# Fitting a nanobody to a bacterial DUF7673 protein

The surface this nanobody covers is a mostly helical face of a bacterial DUF7673 domain-containing protein, where charged side chains lie among aromatic and other nonpolar ones. All structures and binding outcomes here are computed predictions, with no assay behind them.

Target sequence: MEDRVRFALEKLLNVAHGDTGQSRRVGNFLLAWWNAGVHGGFDLTDLADLDREICEDIITIFTFIAREETLSYPNAYKPEIIQIIRRWRPHVEID

Starting nanobody: QVQLVESGGGLVQPGGSLRLSCAASGFTFEEASMTWVRQAPGKGPEWIATIYFDGFQFYDDSTKGRFTISRDNAKNTLYLQMTSLKPEDTALYYCAKYDGGLTPFDEDDFDYRGPGTQVTVSS

Predicted starting complex, target first:
Amino acid sequence: MEDRVRFALEKLLNVAHGDTGQSRRVGNFLLAWWNAGVHGGFDLTDLADLDREICEDIITIFTFIAREETLSYPNAYKPEIIQIIRRWRPHVEID
Amino acid sequence: QVQLVESGGGLVQPGGSLRLSCAASGFTFEEASMTWVRQAPGKGPEWIATIYFDGFQFYDDSTKGRFTISRDNAKNTLYLQMTSLKPEDTALYYCAKYDGGLTPFDEDDFDYRGPGTQVTVSS
Repeated sequence: MEDRVRFALEKLLNVAHGDTGQSRRVGNFLLAWWNAGVHGGFDLTDLADLDREICEDIITIFTFIAREETLSYPNAYKPEIIQIIRRWRPHVEID
Repeated sequence: QVQLVESGGGLVQPGGSLRLSCAASGFTFEEASMTWVRQAPGKGPEWIATIYFDGFQFYDDSTKGRFTISRDNAKNTLYLQMTSLKPEDTALYYCAKYDGGLTPFDEDDFDYRGPGTQVTVSS
């Protein structure tokens, strides 16, 4: 993962660990990438309720996912994703 | 080429404190996200804490409140301050640099890590 994509992802992870409505929406985005079957999809109209910089970081991630020839997941960030699941999906069992 | 060298380990009594250091070279340290991982004999690697390029910190629940990750970008150095040490904290502690999302606890991918420093907590 090149640094431009890593910086965007790490900024989004930081936002998602907050306690705001934007944090929840970014959490929804990251969890849709992680496992939409378990955590649900991302509502595209939520982009209208996110700061421009956050939207640009999401666009960077979409571009990365779309350009990969194989399915890419943020496996290196599993500890952070687990904390996001606990925060925004408290009823989901984590194994 | 990336080089990471840990130091500050040793033998300490339960309840004691240690400060581990990780000296880094061969990359732009202030742009890197850095991780501490530990491994006890016969066990897999266990993530402890990560600090992002912008200073944001993430901790595993088992060490939260006892361990503090920090960085000094002017000295190219990563730190782990450990307090209230327990016998179960005995392990080889090593630092790692993310390479586009690779980590030492994600399968067998340990490409950007140091050799480690031993921490032994015993009476």

Residues are numbered sequentially along each chain, not by an antibody scheme. At the start, the binder's CDR1 loop meets target Arg6, Phe7 and Glu10. Its aromatic CDR2 spreads from target Phe7 to His17 and across to Glu80, while CDR3 reaches target Met1, Ala76, Tyr77 and Pro79. Each variant is built from, and compared with, the best design so far, called the baseline.

## 1. Positions 32, 33 and 53

What does A32D/S33Y/F53L do to the starting design? It scores far below it and has no reliable placement on the target. In the baseline, binder Ser33 hydrogen-bonds to target Arg6 and Glu10, and binder Phe53 rests against target Phe7 and Glu10. Tyrosine may be too bulky for serine's space, although any of the substitutions could be responsible.

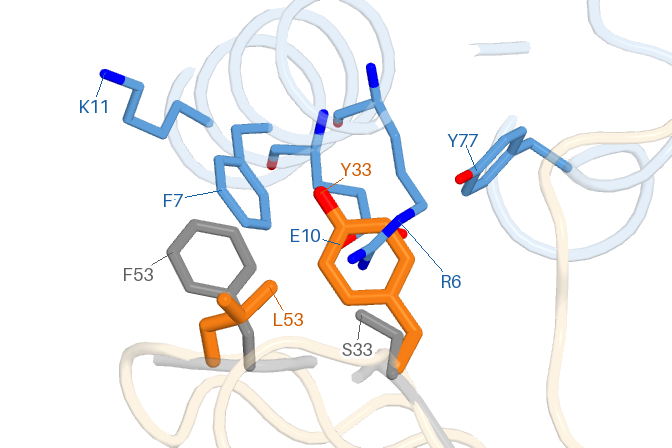
S33Y and F53L overlaid on the baseline pose near target Arg6, Phe7 and Glu10, with old side chains gray, new ones orange and target residues blue. In every panel, a dashed line is a polar contact in that particular model; a bond that most other predictions lack is treated as absent in the text.

## 2. Positions 33, 58 and 101

How does S33Q/F58M/G101R fare? The predicted loss is large, and the binding geometry becomes uncertain. Glutamine lengthens binder position 33, arginine adds bulk and charge near target Met1 and Ala76, and methionine replaces a ring lying against target Leu13, His17 and Glu80. Crowding and lost packing are both plausible causes.

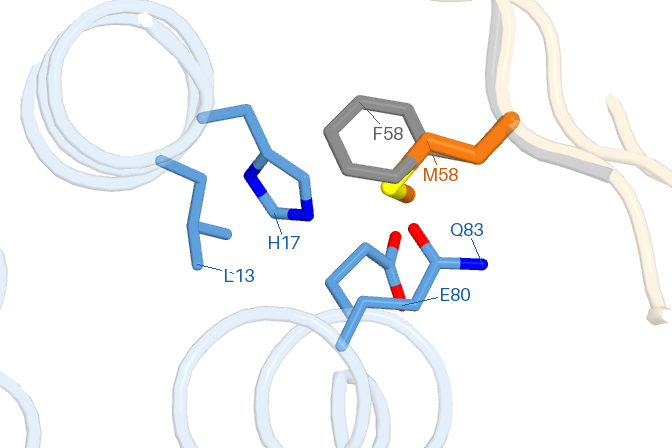
F58M laid onto the baseline pose beside target Leu13, His17, Glu80 and Gln83.

## 3. Positions 32, 58 and 105

Where does A32I/F58Q/F105N land? It falls far below the baseline, with no trustworthy model of the complex. Polar amides replace binder Phe58 and Phe105, the latter a partner of target Pro79, while isoleucine enlarges a side chain near target Arg6. Another loss involving Phe58 suggests that its ring matters, without proving it.

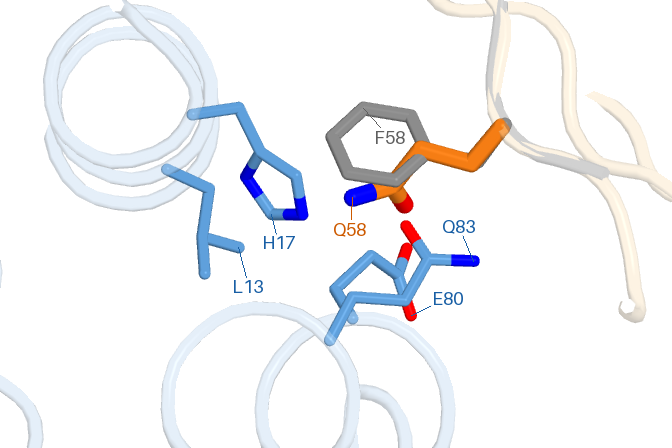
F58Q superimposed on the baseline pose with target Leu13, His17, Glu80 and Gln83.

## 4. Positions 56 and 105

What follows from F56S/F105K? A large predicted loss follows. The baseline sets binder Phe56 against target Asn14 and His17, and binder Phe105 against target Pro79. Removing both rings may cost too much packing at once, but the new side chains cannot be placed dependably.

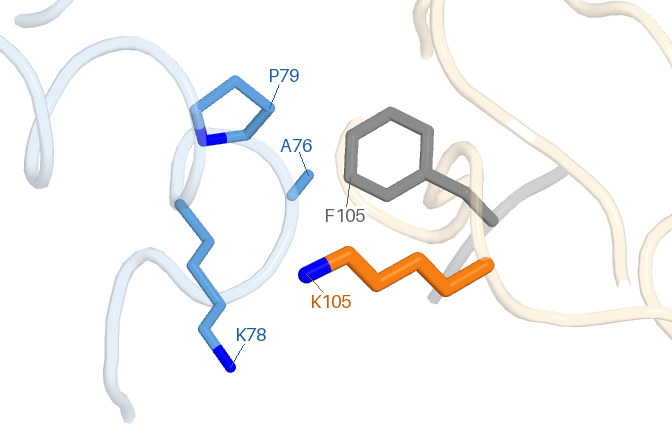
F105K overlaid on the baseline pose near target Ala76, Lys78 and Pro79.

## 5. Positions 54 and 105

Does D54E/F105L change the prediction? Yes, it scores below the baseline, though less severely than the preceding variants. Binder position 54, which grazes target Asn14, stays acidic, and position 105 stays hydrophobic. Even so, no clear binding arrangement emerges, so the contacts leave the cause open.

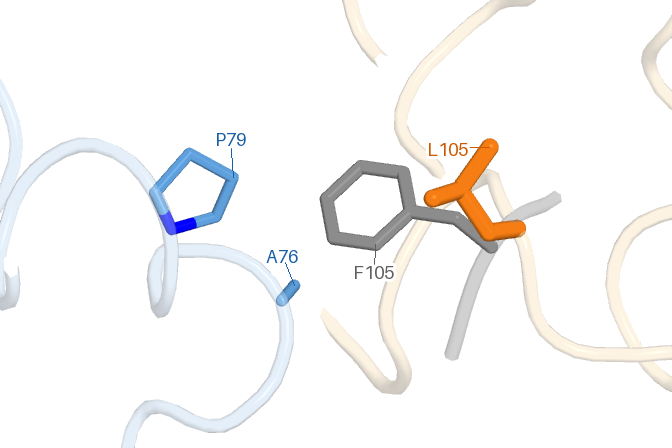
F105L beside target Ala76 and Pro79.

## 6. Positions 54 and 100

What is the effect of D54T/G100D? The variant scores far below the starting design, which remains the baseline. Binder Asp54 has only marginal contact, while binder Gly100 forms a hydrogen bond with target Met1, backbone to backbone. Replacing a flexible glycine might disturb CDR3 in this particular sequence, but the model is too uncertain to show it.

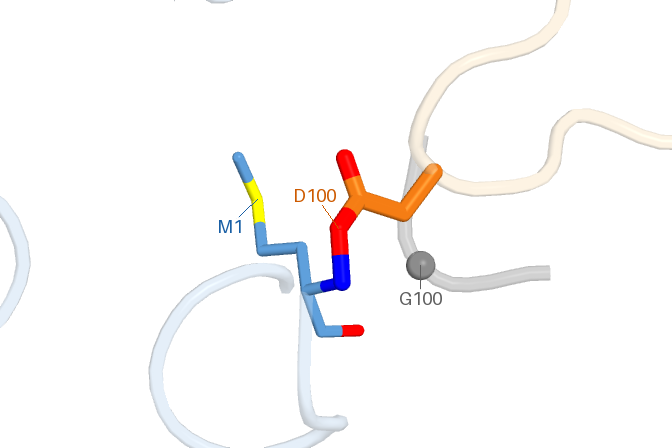
G100D next to target Met1.

## 7. Positions 56 and 102

How does F56H/L102I compare? It scores above the baseline and takes its place. Where binder Phe56 only packs against target Asn14 and His17, His56 both packs against Asn14 and hydrogen-bonds to it. Binder residue 102 just brushes target Ala76 before and after. A polar ring suiting a polar partner is the likelier explanation, though neither substitution is tested alone.

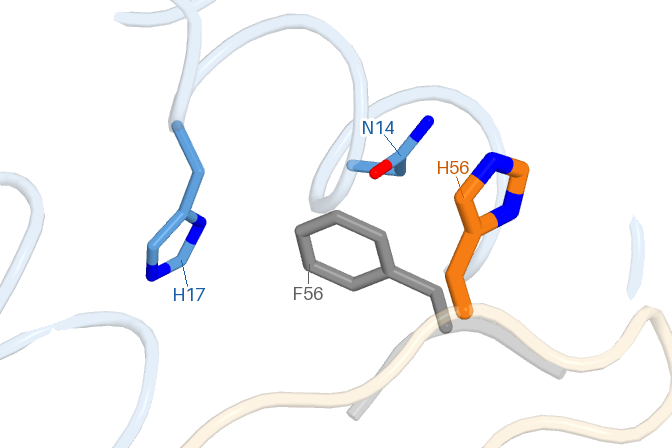
F56H with target Asn14 and His17.

## 8. Positions 33, 52 and 54

What happens with S33A/Y52L/D54T? It brings a large predicted gain, and all three substitutions are carried forward. Binder Ala33 gives up serine's hydrogen bonds to target Arg6 and Glu10. Binder Leu52 keeps tyrosine's contact with target Glu10 but drops those with Leu13, Tyr77 and Glu80, while binder Thr54 settles against target Lys11.

Their neighbors change partners too. Binder Thr50 now hydrogen-bonds to target Glu80, and the backbone of binder Phe53 to target Glu10, although the backbone bond from binder Tyr59 to target Gln83 disappears. Smaller side chains may let CDR2 seat more snugly.

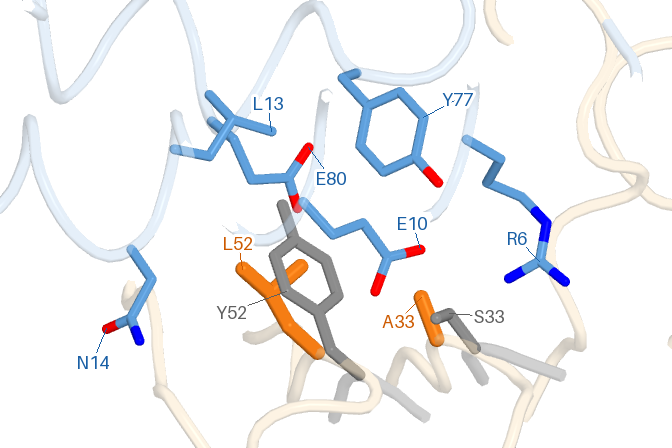
Y52L and S33A among target Arg6, Glu10, Leu13, Tyr77 and Glu80.

## 9. Positions 33, 50 and 101

How does the design respond to A33N/T50K/G101S? It drops far below the baseline and loses its well-defined placement. Lysine could in principle pair with target Glu80, but it is much longer than the binder threonine already bonded there. Asparagine enlarges binder position 33, and serine adds a side chain near target Ala76, so crowding is a reasonable guess.

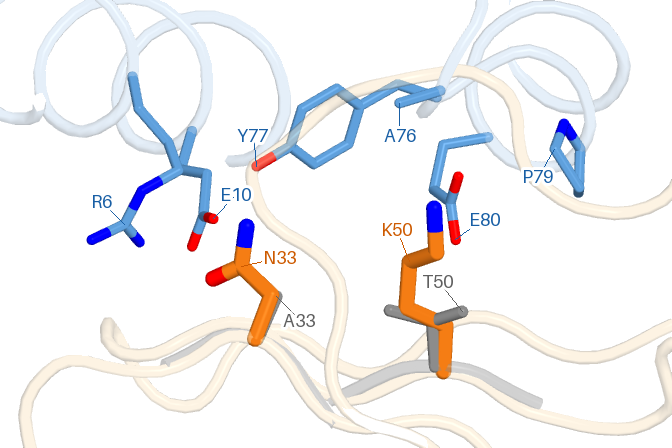
A33N and T50K laid onto the baseline pose near target Arg6, Glu10, Tyr77 and Glu80.

## 10. Positions 31, 57 and 98

What comes of E31N/Q57A/Y98P? It scores about level, and the baseline stays. Binder Asn31 removes a negative charge near target Asp3 while keeping the backbone bond to target Arg6 and the packing on Phe7. Binder position 57 remains peripheral. Proline trades tyrosine's contacts with target Tyr77 and Glu80 for Ala76, and binder Leu52 and Ile102 gain packing. These changes may cancel out.

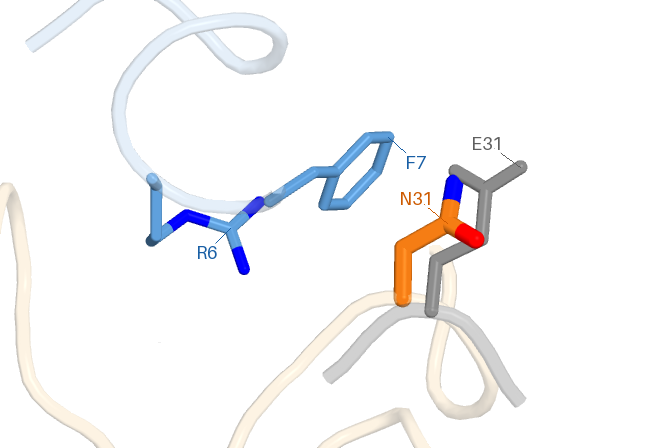
E31N beside target Arg6 and Phe7.

## 11. Positions 98, 100 and 103

Where does Y98K/G100D/T103Y stand? It gives a predicted gain and becomes the baseline. Binder Lys98 still lies against target Tyr77, replaces tyrosine's hydrogen bond to Glu80 with a salt bridge, and bonds to the backbone of target Ala76. Binder Asp100 loses the backbone bond to target Met1, and binder Tyr103 only skims the target around Ser72 and Tyr73.

Charge pairing probably helps, though it is not isolated. Both D54T and G100D, a large predicted loss together in variant 6, are now in the baseline, which suggests that their effects depend on the surrounding sequence.

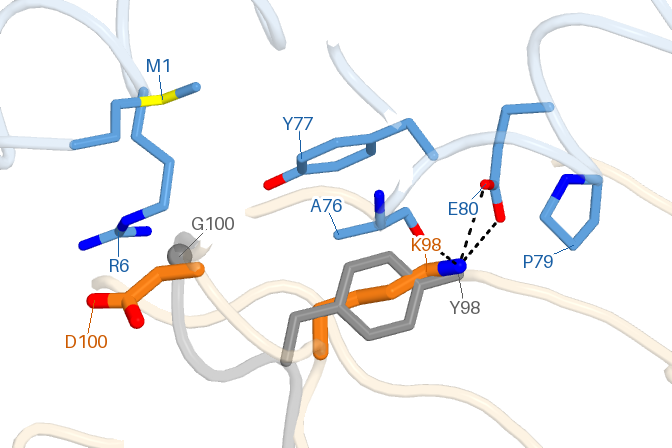
Y98K and G100D with target Met1, Arg6, Ala76, Tyr77 and Glu80.

## 12. Positions 31, 32 and 105

Does E31D/A32Y/F105S shift the balance? The prediction hardly moves, and the variant is set aside. Binder Asp31 reproduces glutamate's contacts, including the like charge near target Asp3. Binder Tyr32 adds packing against target Arg6. Binder Phe105 by now only grazes target Asn75, so serine probably has little to lose.

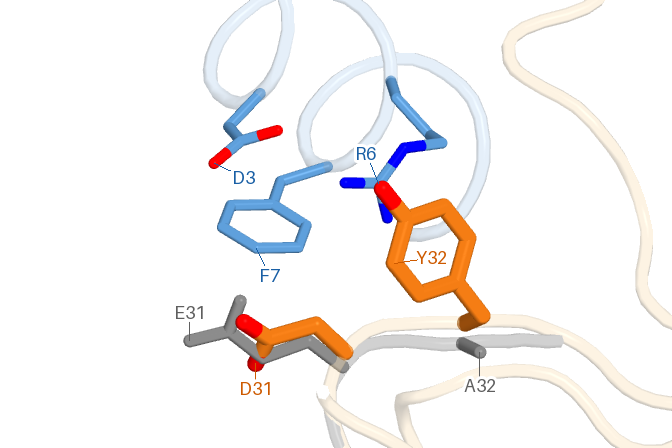
E31D and A32Y near target Asp3, Arg6 and Phe7.

## 13. Positions 33 and 54

What does A33V/T54Y yield? The result is a large predicted loss, without a dependable structure. In the baseline, binder Ala33 lightly touches target Glu10 and Tyr77, and binder Thr54 does the same at target Lys11 and Asn14. Light contact need not mean spare room, and either larger side chain may obstruct the fit.

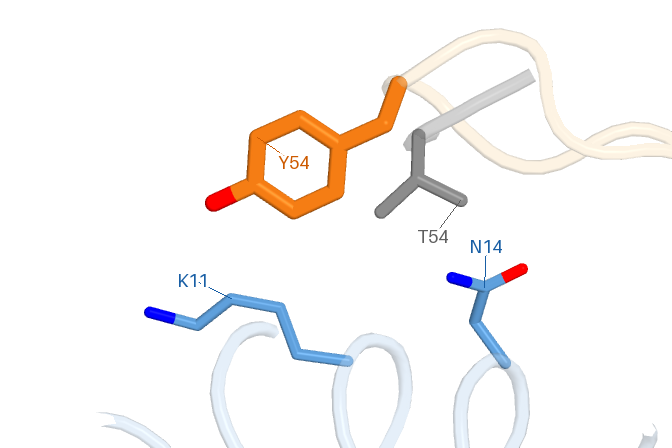
T54Y beside target Lys11 and Asn14.

## 14. Positions 31, 53 and 56

How does E31I/F53L/H56F score? It comes out far below the baseline. Binder Ile31 preserves the contacts with target Arg6 and Phe7. Binder Leu53 keeps Phe7 and its backbone bond but no longer packs against target Glu10 or Lys11, and binder Phe56 cannot make histidine's hydrogen bonds to target Asn14 and His17. Binder Leu52 and Phe58 also lose some packing, pointing to CDR2 as the likely source of the loss.

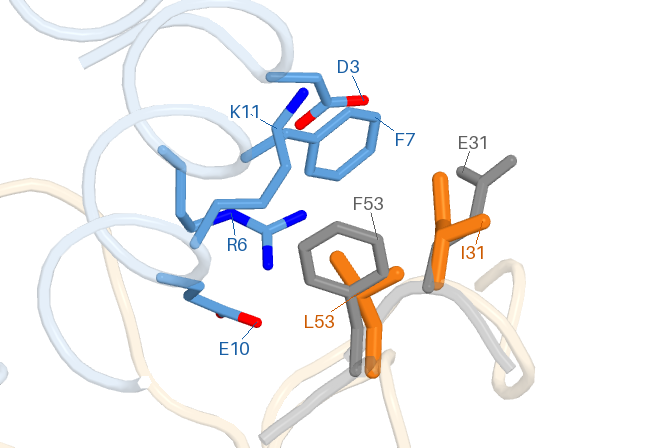
F53L and E31I with target Asp3, Arg6, Phe7, Glu10 and Lys11.

## 15. Positions 103, 104 and 105

What about Y103F/P104V/F105S? It roughly ties with the baseline and is not adopted. Binder Phe103 nestles against target Trp33, Phe64, Ser72 and Tyr73, whereas tyrosine makes only glancing contacts. Binder positions 104 and 105 stay loosely beside target Asn75. The contacts do not explain why the extra packing brings no predicted gain.

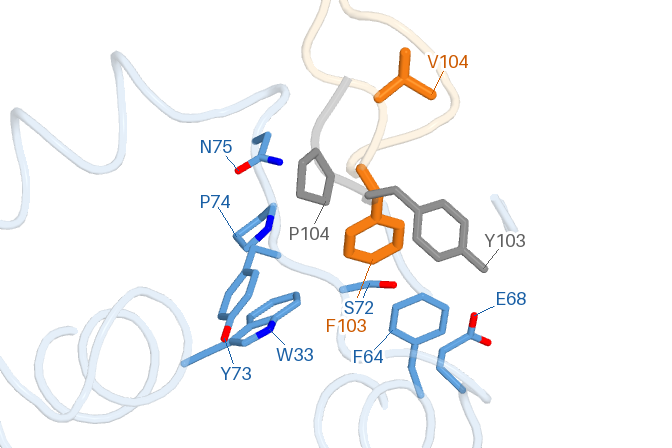
Y103F and P104V near target Trp33, Phe64, Ser72, Tyr73 and Asn75.

## 16. Positions 56, 58 and 102

How does H56R/F58K/I102N turn out? It scores far below the baseline, and its placement is unresolved. The substitutions remove binder His56 from target Asn14 and His17, binder Phe58 from a patch including target Leu13 and Ile84, and binder Ile102 from target Phe64. Charged or polar replacements probably suit those nonpolar partners poorly.

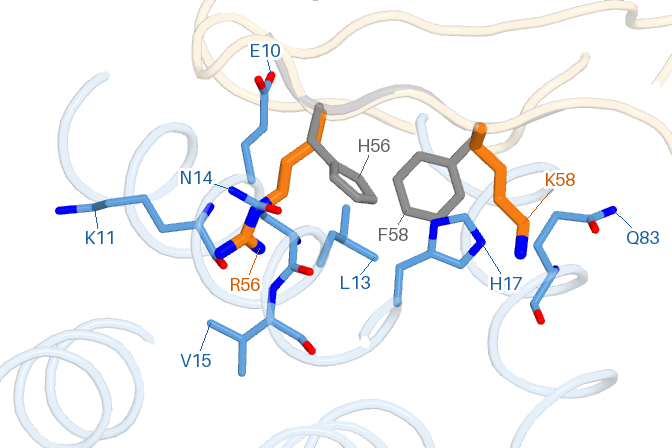
F58K and H56R overlaid on the baseline pose near target Leu13, Asn14, His17 and Gln83.

## 17. Positions 31, 101 and 104

What does E31T/G101D/P104V do? It scores about the same, leaving the baseline in place. Binder Thr31 retains the contacts with target Arg6 and Phe7 without the like charge near Asp3, and binder positions 101 and 104 remain marginal. Binder Asp100 gains a salt bridge to target Arg6 while binder Leu52 loses its packing on target Asn14, perhaps an even trade.

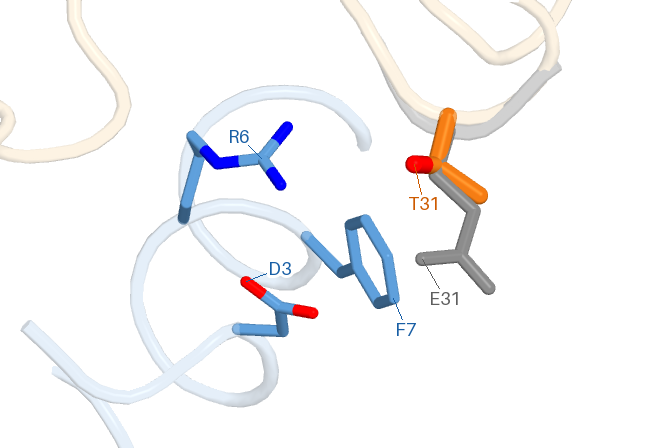
E31T beside target Asp3, Arg6 and Phe7.

## The design and its target

The best design is variant 11, which carries S33A/Y52L/D54T/F56H/Y98K/G100D/L102I/T103Y. It scores far above the start, and its interface is predicted with confidence.

Final sequence: QVQLVESGGGLVQPGGSLRLSCAASGFTFEEAAMTWVRQAPGKGPEWIATILFTGHQFYDDSTKGRFTISRDNAKNTLYLQMTSLKPEDTALYYCAKKDDGIYPFDEDDFDYRGPGTQVTVSS

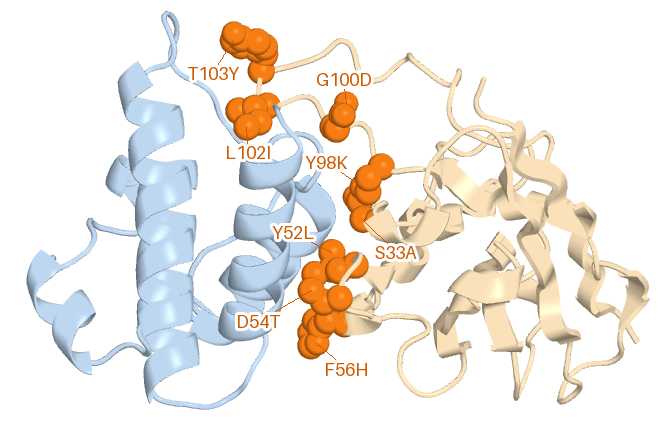
The whole final complex, with the target pale blue, the binder pale orange and side chains that differ from the start as orange spheres.

The predictions favor an interface centered on CDR2, though each preference is inferred from grouped substitutions. Binder positions 53 and 58 suit phenylalanine, the first against target Phe7, Glu10 and Lys11, the second against target Leu13, His17 and Ile84. Leucine fits binder position 52, and histidine at 56 offers a ring that can hydrogen-bond to target Asn14 and His17. Target Glu80 is well served by a short hydrogen-bond donor, binder Thr50, together with a positive charge, binder Lys98.

Around this core, binder Ile102 provides a nonpolar partner for target Phe64. In the binder framework, Trp47 covers target Pro79 and Gln83, and Asp61 pairs with target Arg86, though neither is varied. Binder positions 31, 104 and 105 appear tolerant in the final design.

The predictions favor keeping binder position 33 small, since every variant with something larger than serine or alanine there shows a large predicted loss. They also argue against replacing binder Phe53 or Phe58 and, more tentatively, against long or bulky side chains at 50 and 54. Added contacts at the rim appear to matter less than a core that fits.